Researcher: This site on a ParE-like toxin domain-containing protein mixes charge and grease, with basic and acidic side chains lying among leucines, an isoleucine and a valine. How does a nanobody accommodate both?

The target sequence is: MKLVAIDRNLKAQKNAQDRIIKKGKELLKAFLRKEVYPKKLRDGYGYKMDINLDWRLFSEDLKVWLIVEHHAYNKLCGVKGTHK

The starting nanobody is: QVQLQESGGGLVMTGGSLRLSCAVSGRTSDVNSVAWFRQAPGKEREFVSGMNLRSGSTYSADSVKDRFTISRDKTKNTVYLQMNSLKPEDTAVYYCAATDLANVPLLSKESLYDYWGQGTQVTVSS

A model of the two together, with the target as the first chain:
């Protein structure tokens, strides 16, 4: 999976459209303002926030975030239980 | 590939009521939320009210939340804005807009809306 830097603590999959990146940035800001809560993934793999049906913000540590497709983050977690 | 068409605008007296409609057609799977925005002459466009179509959750600007109600008819793919107790300061062009966003706190940010209608004029007279 190829990632590109968007901001200091934000990267995105290279195929993410500009509209998705914009939405991901605003969602991250809302998280930092404590308006949105991440869902904790099982087995300590990290945290997610849904951008839309197909795209997620993912983080292992709540500090560095990745914009990834829903199915693509199975590679990040190494667990098949999240690849729907 | 989503089309939005507003209707129901017009002239109404102060204290009156009006119901706007937004018909949503095309690739409606790309639509998760619909919102109303308005633009008065010489002013910036501002958020009025929005709805997440999956959860039914709504969010309205403080200036209108006790007077305006957003709703929908699932069978017609139509979203409504019921406007009661209208004031001259409600005079504006009203736009409906659609987005695939999942997050209600972001519904007020007009830059995150992918599809826009052409607008319908609402004029509230004294």

Modeller: All structures here are predicted, and effects on binding are judged from them rather than measured. Numbering runs sequentially along each chain, with no antibody scheme. Substitutions are always in the binder, and each round is compared with the parent, the best design so far.

Researcher: Binder L112, in CDR3, rests against K22, K23 and E26 on a target helix. What does L112N do to binding?

Modeller: Predicted binding becomes weaker. Asparagine only grazes K23 and E26. In this parent, leucine probably helps by covering the carbon stems of those charged side chains.

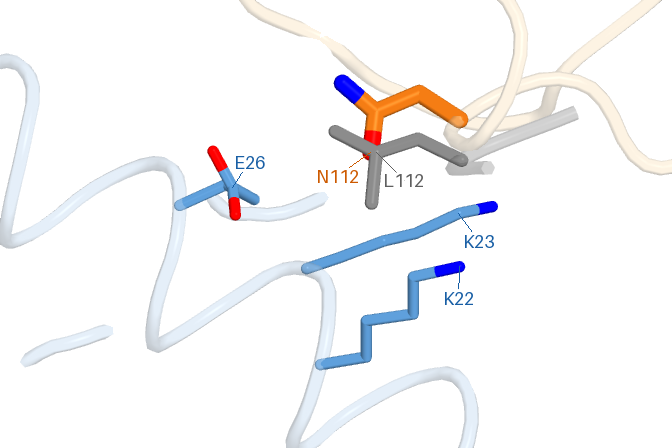
L112N beside target K22, K23 and E26, with the old side chain gray, the new one orange and target residues blue. Throughout, dashed lines are the polar contacts of just the one model drawn; the text goes by what most predictions agree on, which may be fewer bonds.

Researcher: D100, in CDR3, forms salt bridges with target R19 and K23, and both packs against and hydrogen-bonds to N52. Is D100R worth pursuing?

Modeller: No, it is predicted to bind far worse, and no reliable pose emerges. Arginine would bring a positive charge up to two others, probably turning attraction into repulsion.

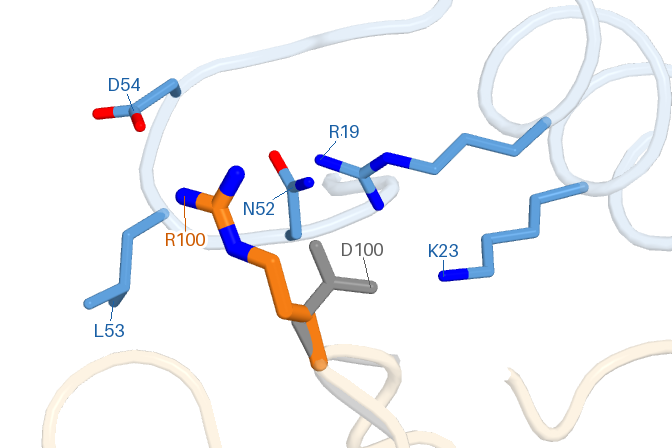
D100R laid onto the parent's pose, near target R19, K23, N52, L53 and D54.

Researcher: S111, also in CDR3, just brushes target K22. Where does S111W stand?

Modeller: Behind the parent in the predictions. Tryptophan lies against target K22 and E26, so the added contact doesn't explain the decline. A bulky ring may simply suit this charged patch poorly.

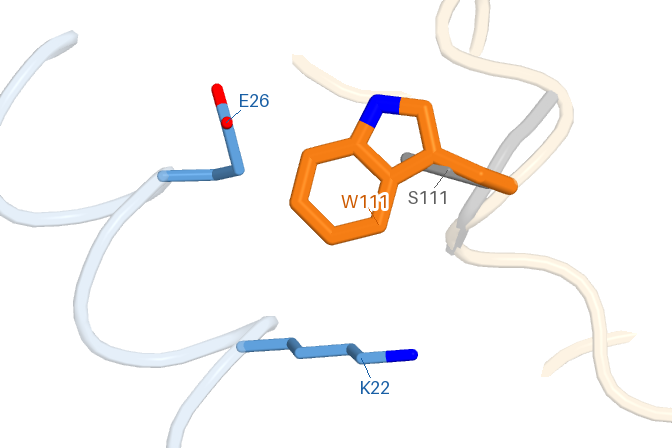
S111W near target K22 and E26.

Researcher: Take L106F, S111F and L112I together. In CDR3, L106 sits against target E26 and L27, S111 skims K22, and L112 covers K22, K23 and E26. Do they strengthen binding?

Modeller: No, predicted binding gets much weaker, with no dependable placement of the nanobody. Two new rings and a differently branched side chain might crowd the helix, but none can be singled out.

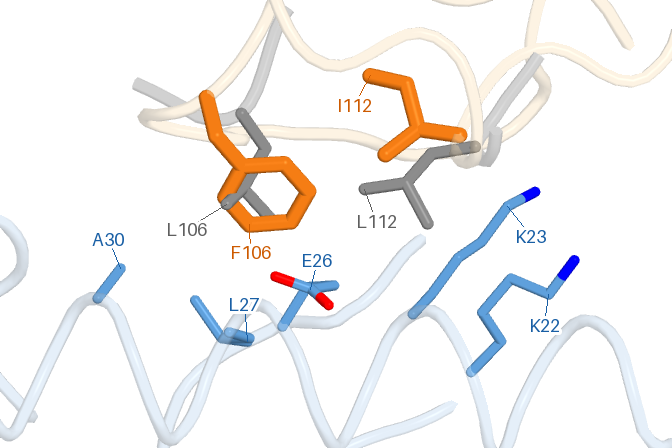
L106F and L112I laid onto the parent's pose, by target K22, K23, E26, L27 and A30.

Researcher: Next come D100P, L101F and N103D in CDR3. D100 holds target R19, K23 and N52, L101 leans on K23, and N103 touches L27 and hydrogen-bonds to the backbone of D50. Could these weaken the interaction?

Modeller: Yes, the prediction is far weaker, and the pose is uncertain. Proline cannot form the salt bridges of binder D100, and the new aspartate would sit near acidic target D50. Either could hurt, as could the larger ring.

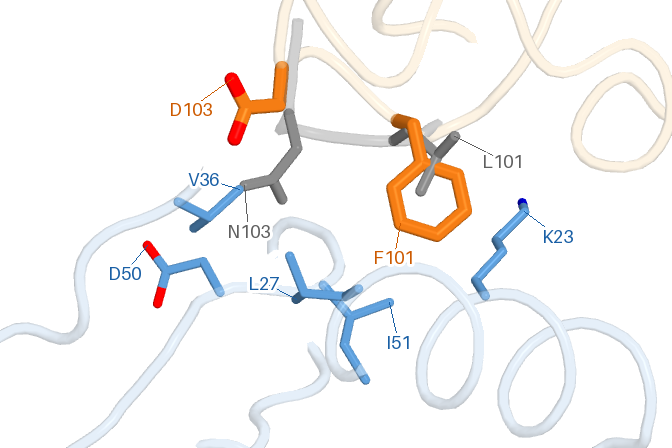
N103D and L101F laid onto the parent's pose, among target K23, L27, V36, D50 and I51.

Researcher: R54, in CDR2, lies against target L53. In CDR3, N103 meets target L27 and D50, and D114 pairs with R19 and K23. What follows from R54F, N103K and D114Q?

Modeller: Modelled binding falls sharply, without a trustworthy pose. Glutamine removes an acid facing two basic residues, a plausible cause, though the other substitutions may contribute.

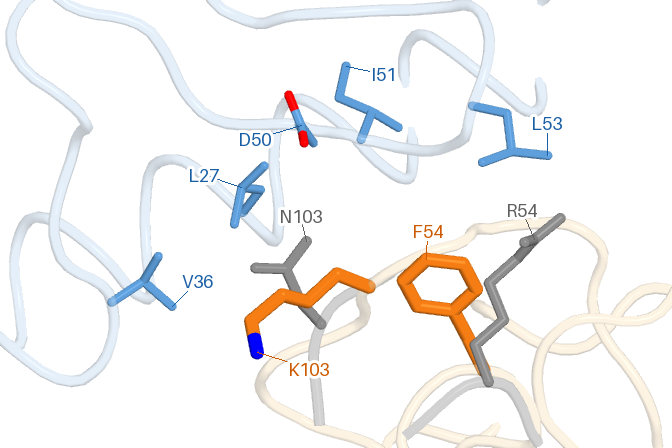
N103K and R54F laid onto the parent's pose, with target L27, V36, D50, I51 and L53.

Researcher: P105, in CDR3, touches V36 on a target loop. Is P105V worth pursuing?

Modeller: Yes, it is predicted to bind better and becomes the parent. Valine reaches target E35 as well as V36. Binder A102 gains contact with target D50, while binder N103 loses its hydrogen bond to that residue's backbone. Replacing the rigid proline with a compact hydrophobic residue may let CDR3 settle more comfortably.

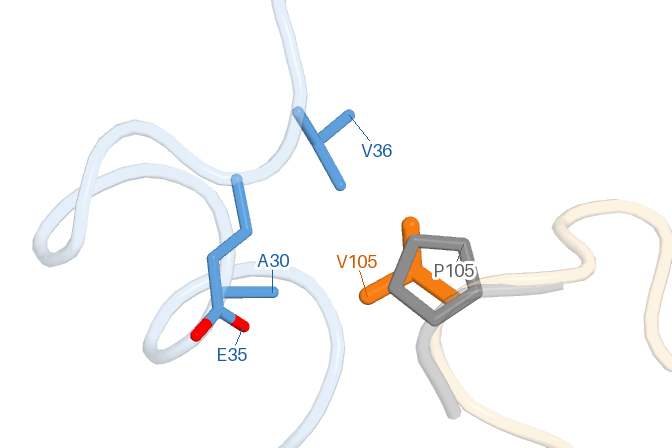
P105V beside target A30, E35 and V36.

Researcher: With V105 in place, L112 still covers target K22, K23 and E26. Where does L112N stand on this parent?

Modeller: Far behind, by prediction. Again asparagine hardly reaches K23 and E26, and binder D114 also loses its salt bridge to target R19. Here those losses seem to outweigh any relief from binder K109 no longer sitting near the like charge of target R33.

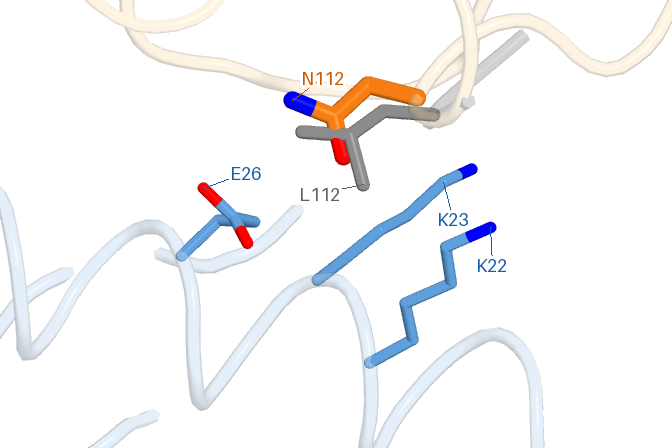
L112N on the V105 parent, near target K22, K23 and E26.

Researcher: V105 contacts target E35 and V36. Does V105Y strengthen binding?

Modeller: No, predicted binding gets weaker. Tyrosine keeps V36 but loses E35, which suggests that a long aromatic side chain fits this loop less well than a short branched one.

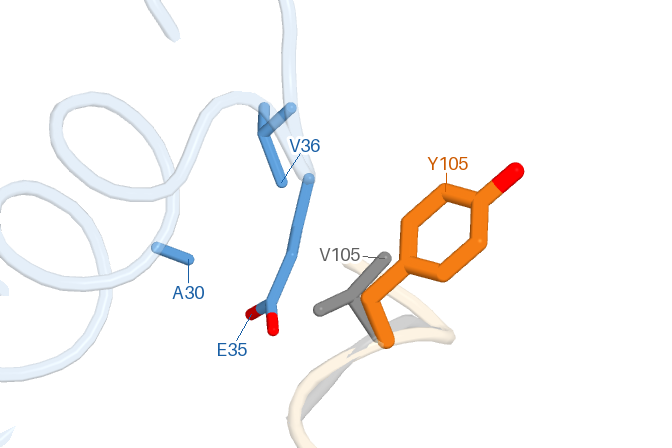
V105Y beside target A30, E35 and V36.

Researcher: Consider T99S, S111R and L112V in CDR3. T99 grazes target K23, S111 grazes K22, and L112 lies across K22, K23 and E26. Could they weaken the interaction?

Modeller: Yes, they likely do. Serine still skims K23. Arginine forms a salt bridge with target E26 but comes close to positively charged K29. Valine keeps K23 and E26 without K22, and binder K109 loses its packing against E26. The new bridge apparently doesn't repay the combined costs.

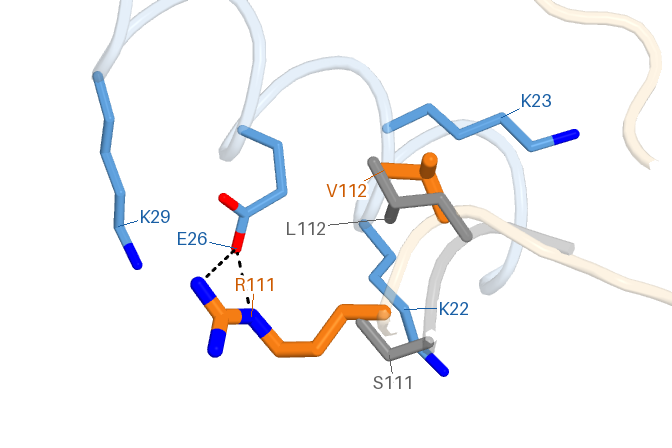
L112V and S111R near target K22, K23, E26 and K29.

Researcher: A102, in CDR3, touches target D50 and N52 and shares a backbone hydrogen bond with I51, on a strand. What is the consequence of A102L?

Modeller: Predicted binding becomes stronger, so this is the new parent. Leucine preserves the backbone bond and packs against target N52 and L53, in place of D50 and N52. It probably adds hydrophobic contact with L53 while the main chain stays anchored.

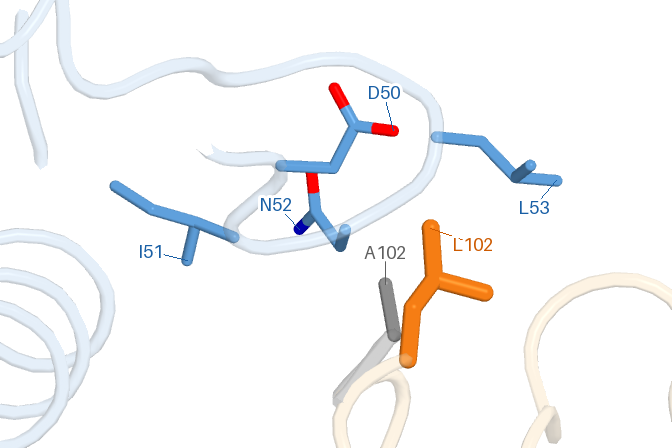
A102L along target D50, I51, N52 and L53.

Researcher: G56, in CDR2, makes no lasting contact with the target. Is G56D worth pursuing?

Modeller: Not for binding, which is predicted to stay about the same, so G56 remains. Aspartate finds no steady partner either, and presumably sits too far away to matter.

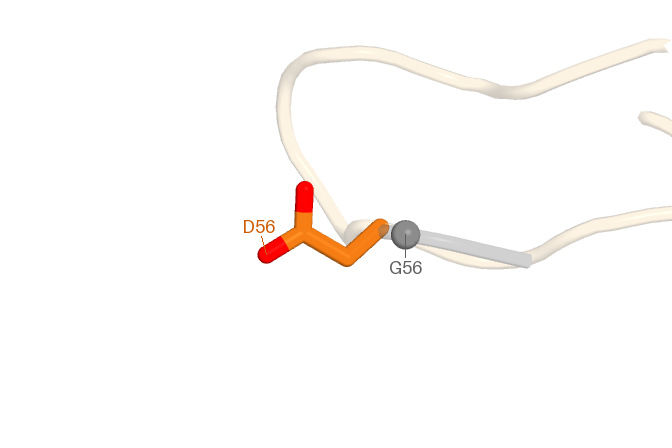
G56D, with no target residue close enough to draw.

Researcher: L101, in CDR3, rests on target K23. Where does L101P stand?

Modeller: A long way behind the parent in the modelling. Proline touches target N52 and L53 instead, while binder L102 loses both of those contacts and its backbone bond to I51. Binder T99 gains a hydrogen bond to K23, evidently too little. Proline's constrained backbone probably pulls its neighbour off the strand.

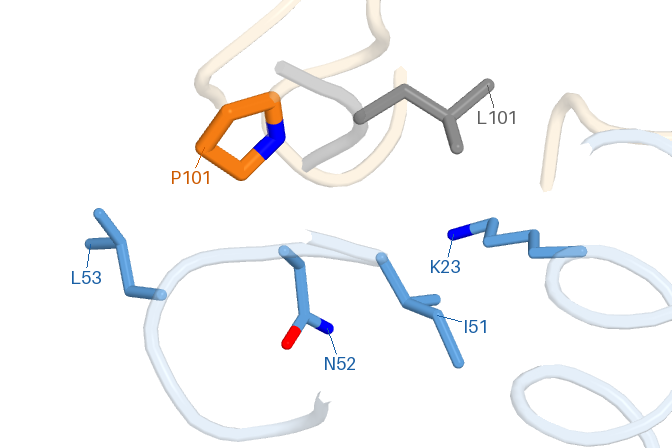
L101P among target K23, I51, N52 and L53.

Researcher: Now S108A, L112N and Y113L, all in CDR3. Neither S108 nor Y113 steadily touches the target, while L112 packs against K22, K23 and E26. Do they strengthen binding?

Modeller: Yes, the prediction improves, and all three are carried forward. A108 and L113 make no steady target contact, and N112 only brushes K23 and E26. Binder L101 gains packing with target I51, and binder K109 is no longer near target R33, but D114 loses its bridge to R19.

These contacts don't readily explain the gain, since L112N alone hurt earlier parents. Its two companions, or the L102 now present, may change how the loop sits. No single substitution can take the credit.

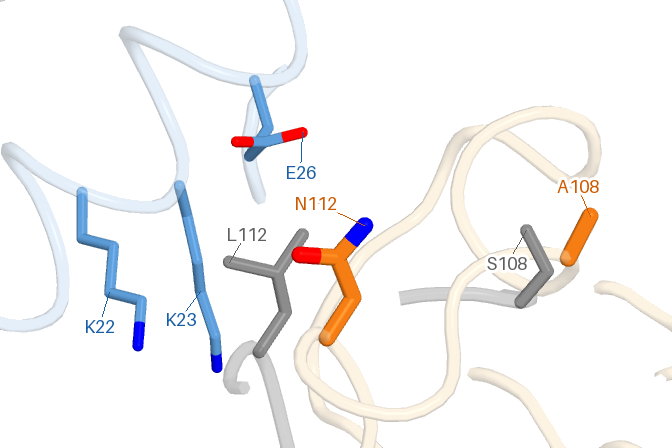
L112N and S108A, shown with target K22, K23 and E26.

Researcher: D114 retains its salt bridge to target K23. Could D114F weaken the interaction?

Modeller: Yes, predicted binding drops steeply, and no convincing pose remains. Phenylalanine offers the lysine no countercharge and adds bulk, so the aspartate seems important even with just that partner.

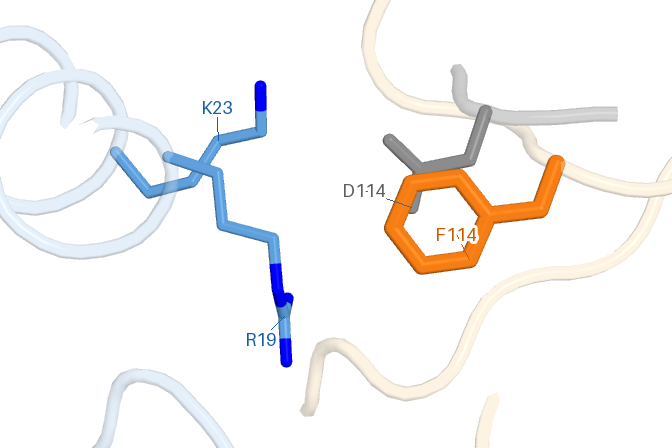
D114F near target R19 and K23.

Researcher: In CDR3, D100 engages target R19, K23 and N52, V105 now touches E35, and N112 skims K23 and E26. What do D100T, V105I and N112E do together?

Modeller: Predicted binding becomes far weaker, and the complex has no reliable arrangement. Threonine gives up the charge of binder D100, and glutamate would approach acidic target E26. The causes can't be separated, though every variant lacking D100 fares very badly.

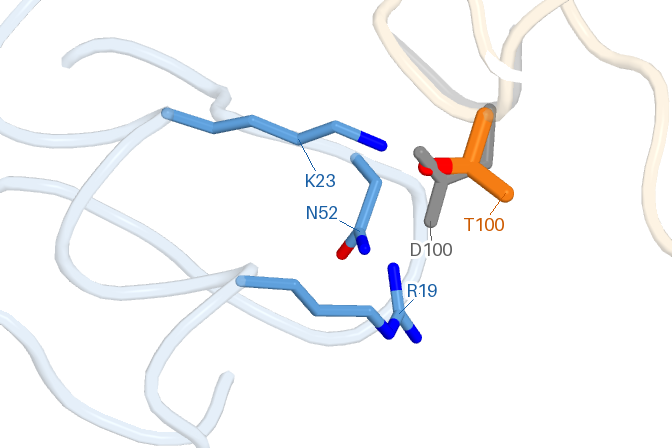
D100T laid onto the parent's pose, near target R19, K23 and N52.

Researcher: Which design is best overall?

Modeller: The one carrying A102L, P105V, S108A, L112N and Y113L. It is predicted to bind far better than the start, with a confidently modelled interface.

Its sequence is: QVQLQESGGGLVMTGGSLRLSCAVSGRTSDVNSVAWFRQAPGKEREFVSGMNLRSGSTYSADSVKDRFTISRDKTKNTVYLQMNSLKPEDTAVYYCAATDLLNVVLLAKESNLDYWGQGTQVTVSS

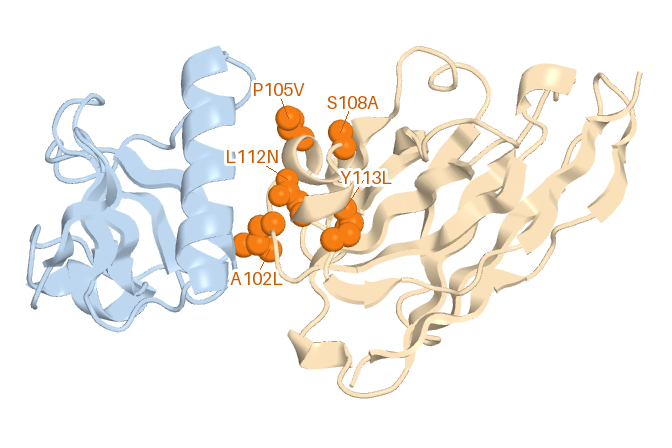
The final complex, with the target pale blue, the binder pale orange and side chains that differ from the start as orange spheres.

Researcher: What does this target want from a binder?

Modeller: The predictions favor a CDR3 that supplies acids to the basic helix face: binder D100 for target R19 and K23, and D114 for K23. They also favor leucine at binder 102, backbone-bonded to target I51 and packed along D50, N52 and L53, and a compact valine at 105 against E35.

Around these, binder L101 covers target K23 and I51, N103 meets L27 and V36, L106 lies on E26 and L27, and K109 pairs with E26. Binder N32 and R54 both touch target L53. Most of these supporting positions are not changed alone, so their preferences are less certain.

The predictions argue against removing either acid, and against proline at binder 101, tyrosine at 105 or tryptophan at 111. Position 112 depends on context: leucine is favored in earlier parents, and asparagine appears in an improved design only alongside L102, A108 and L113.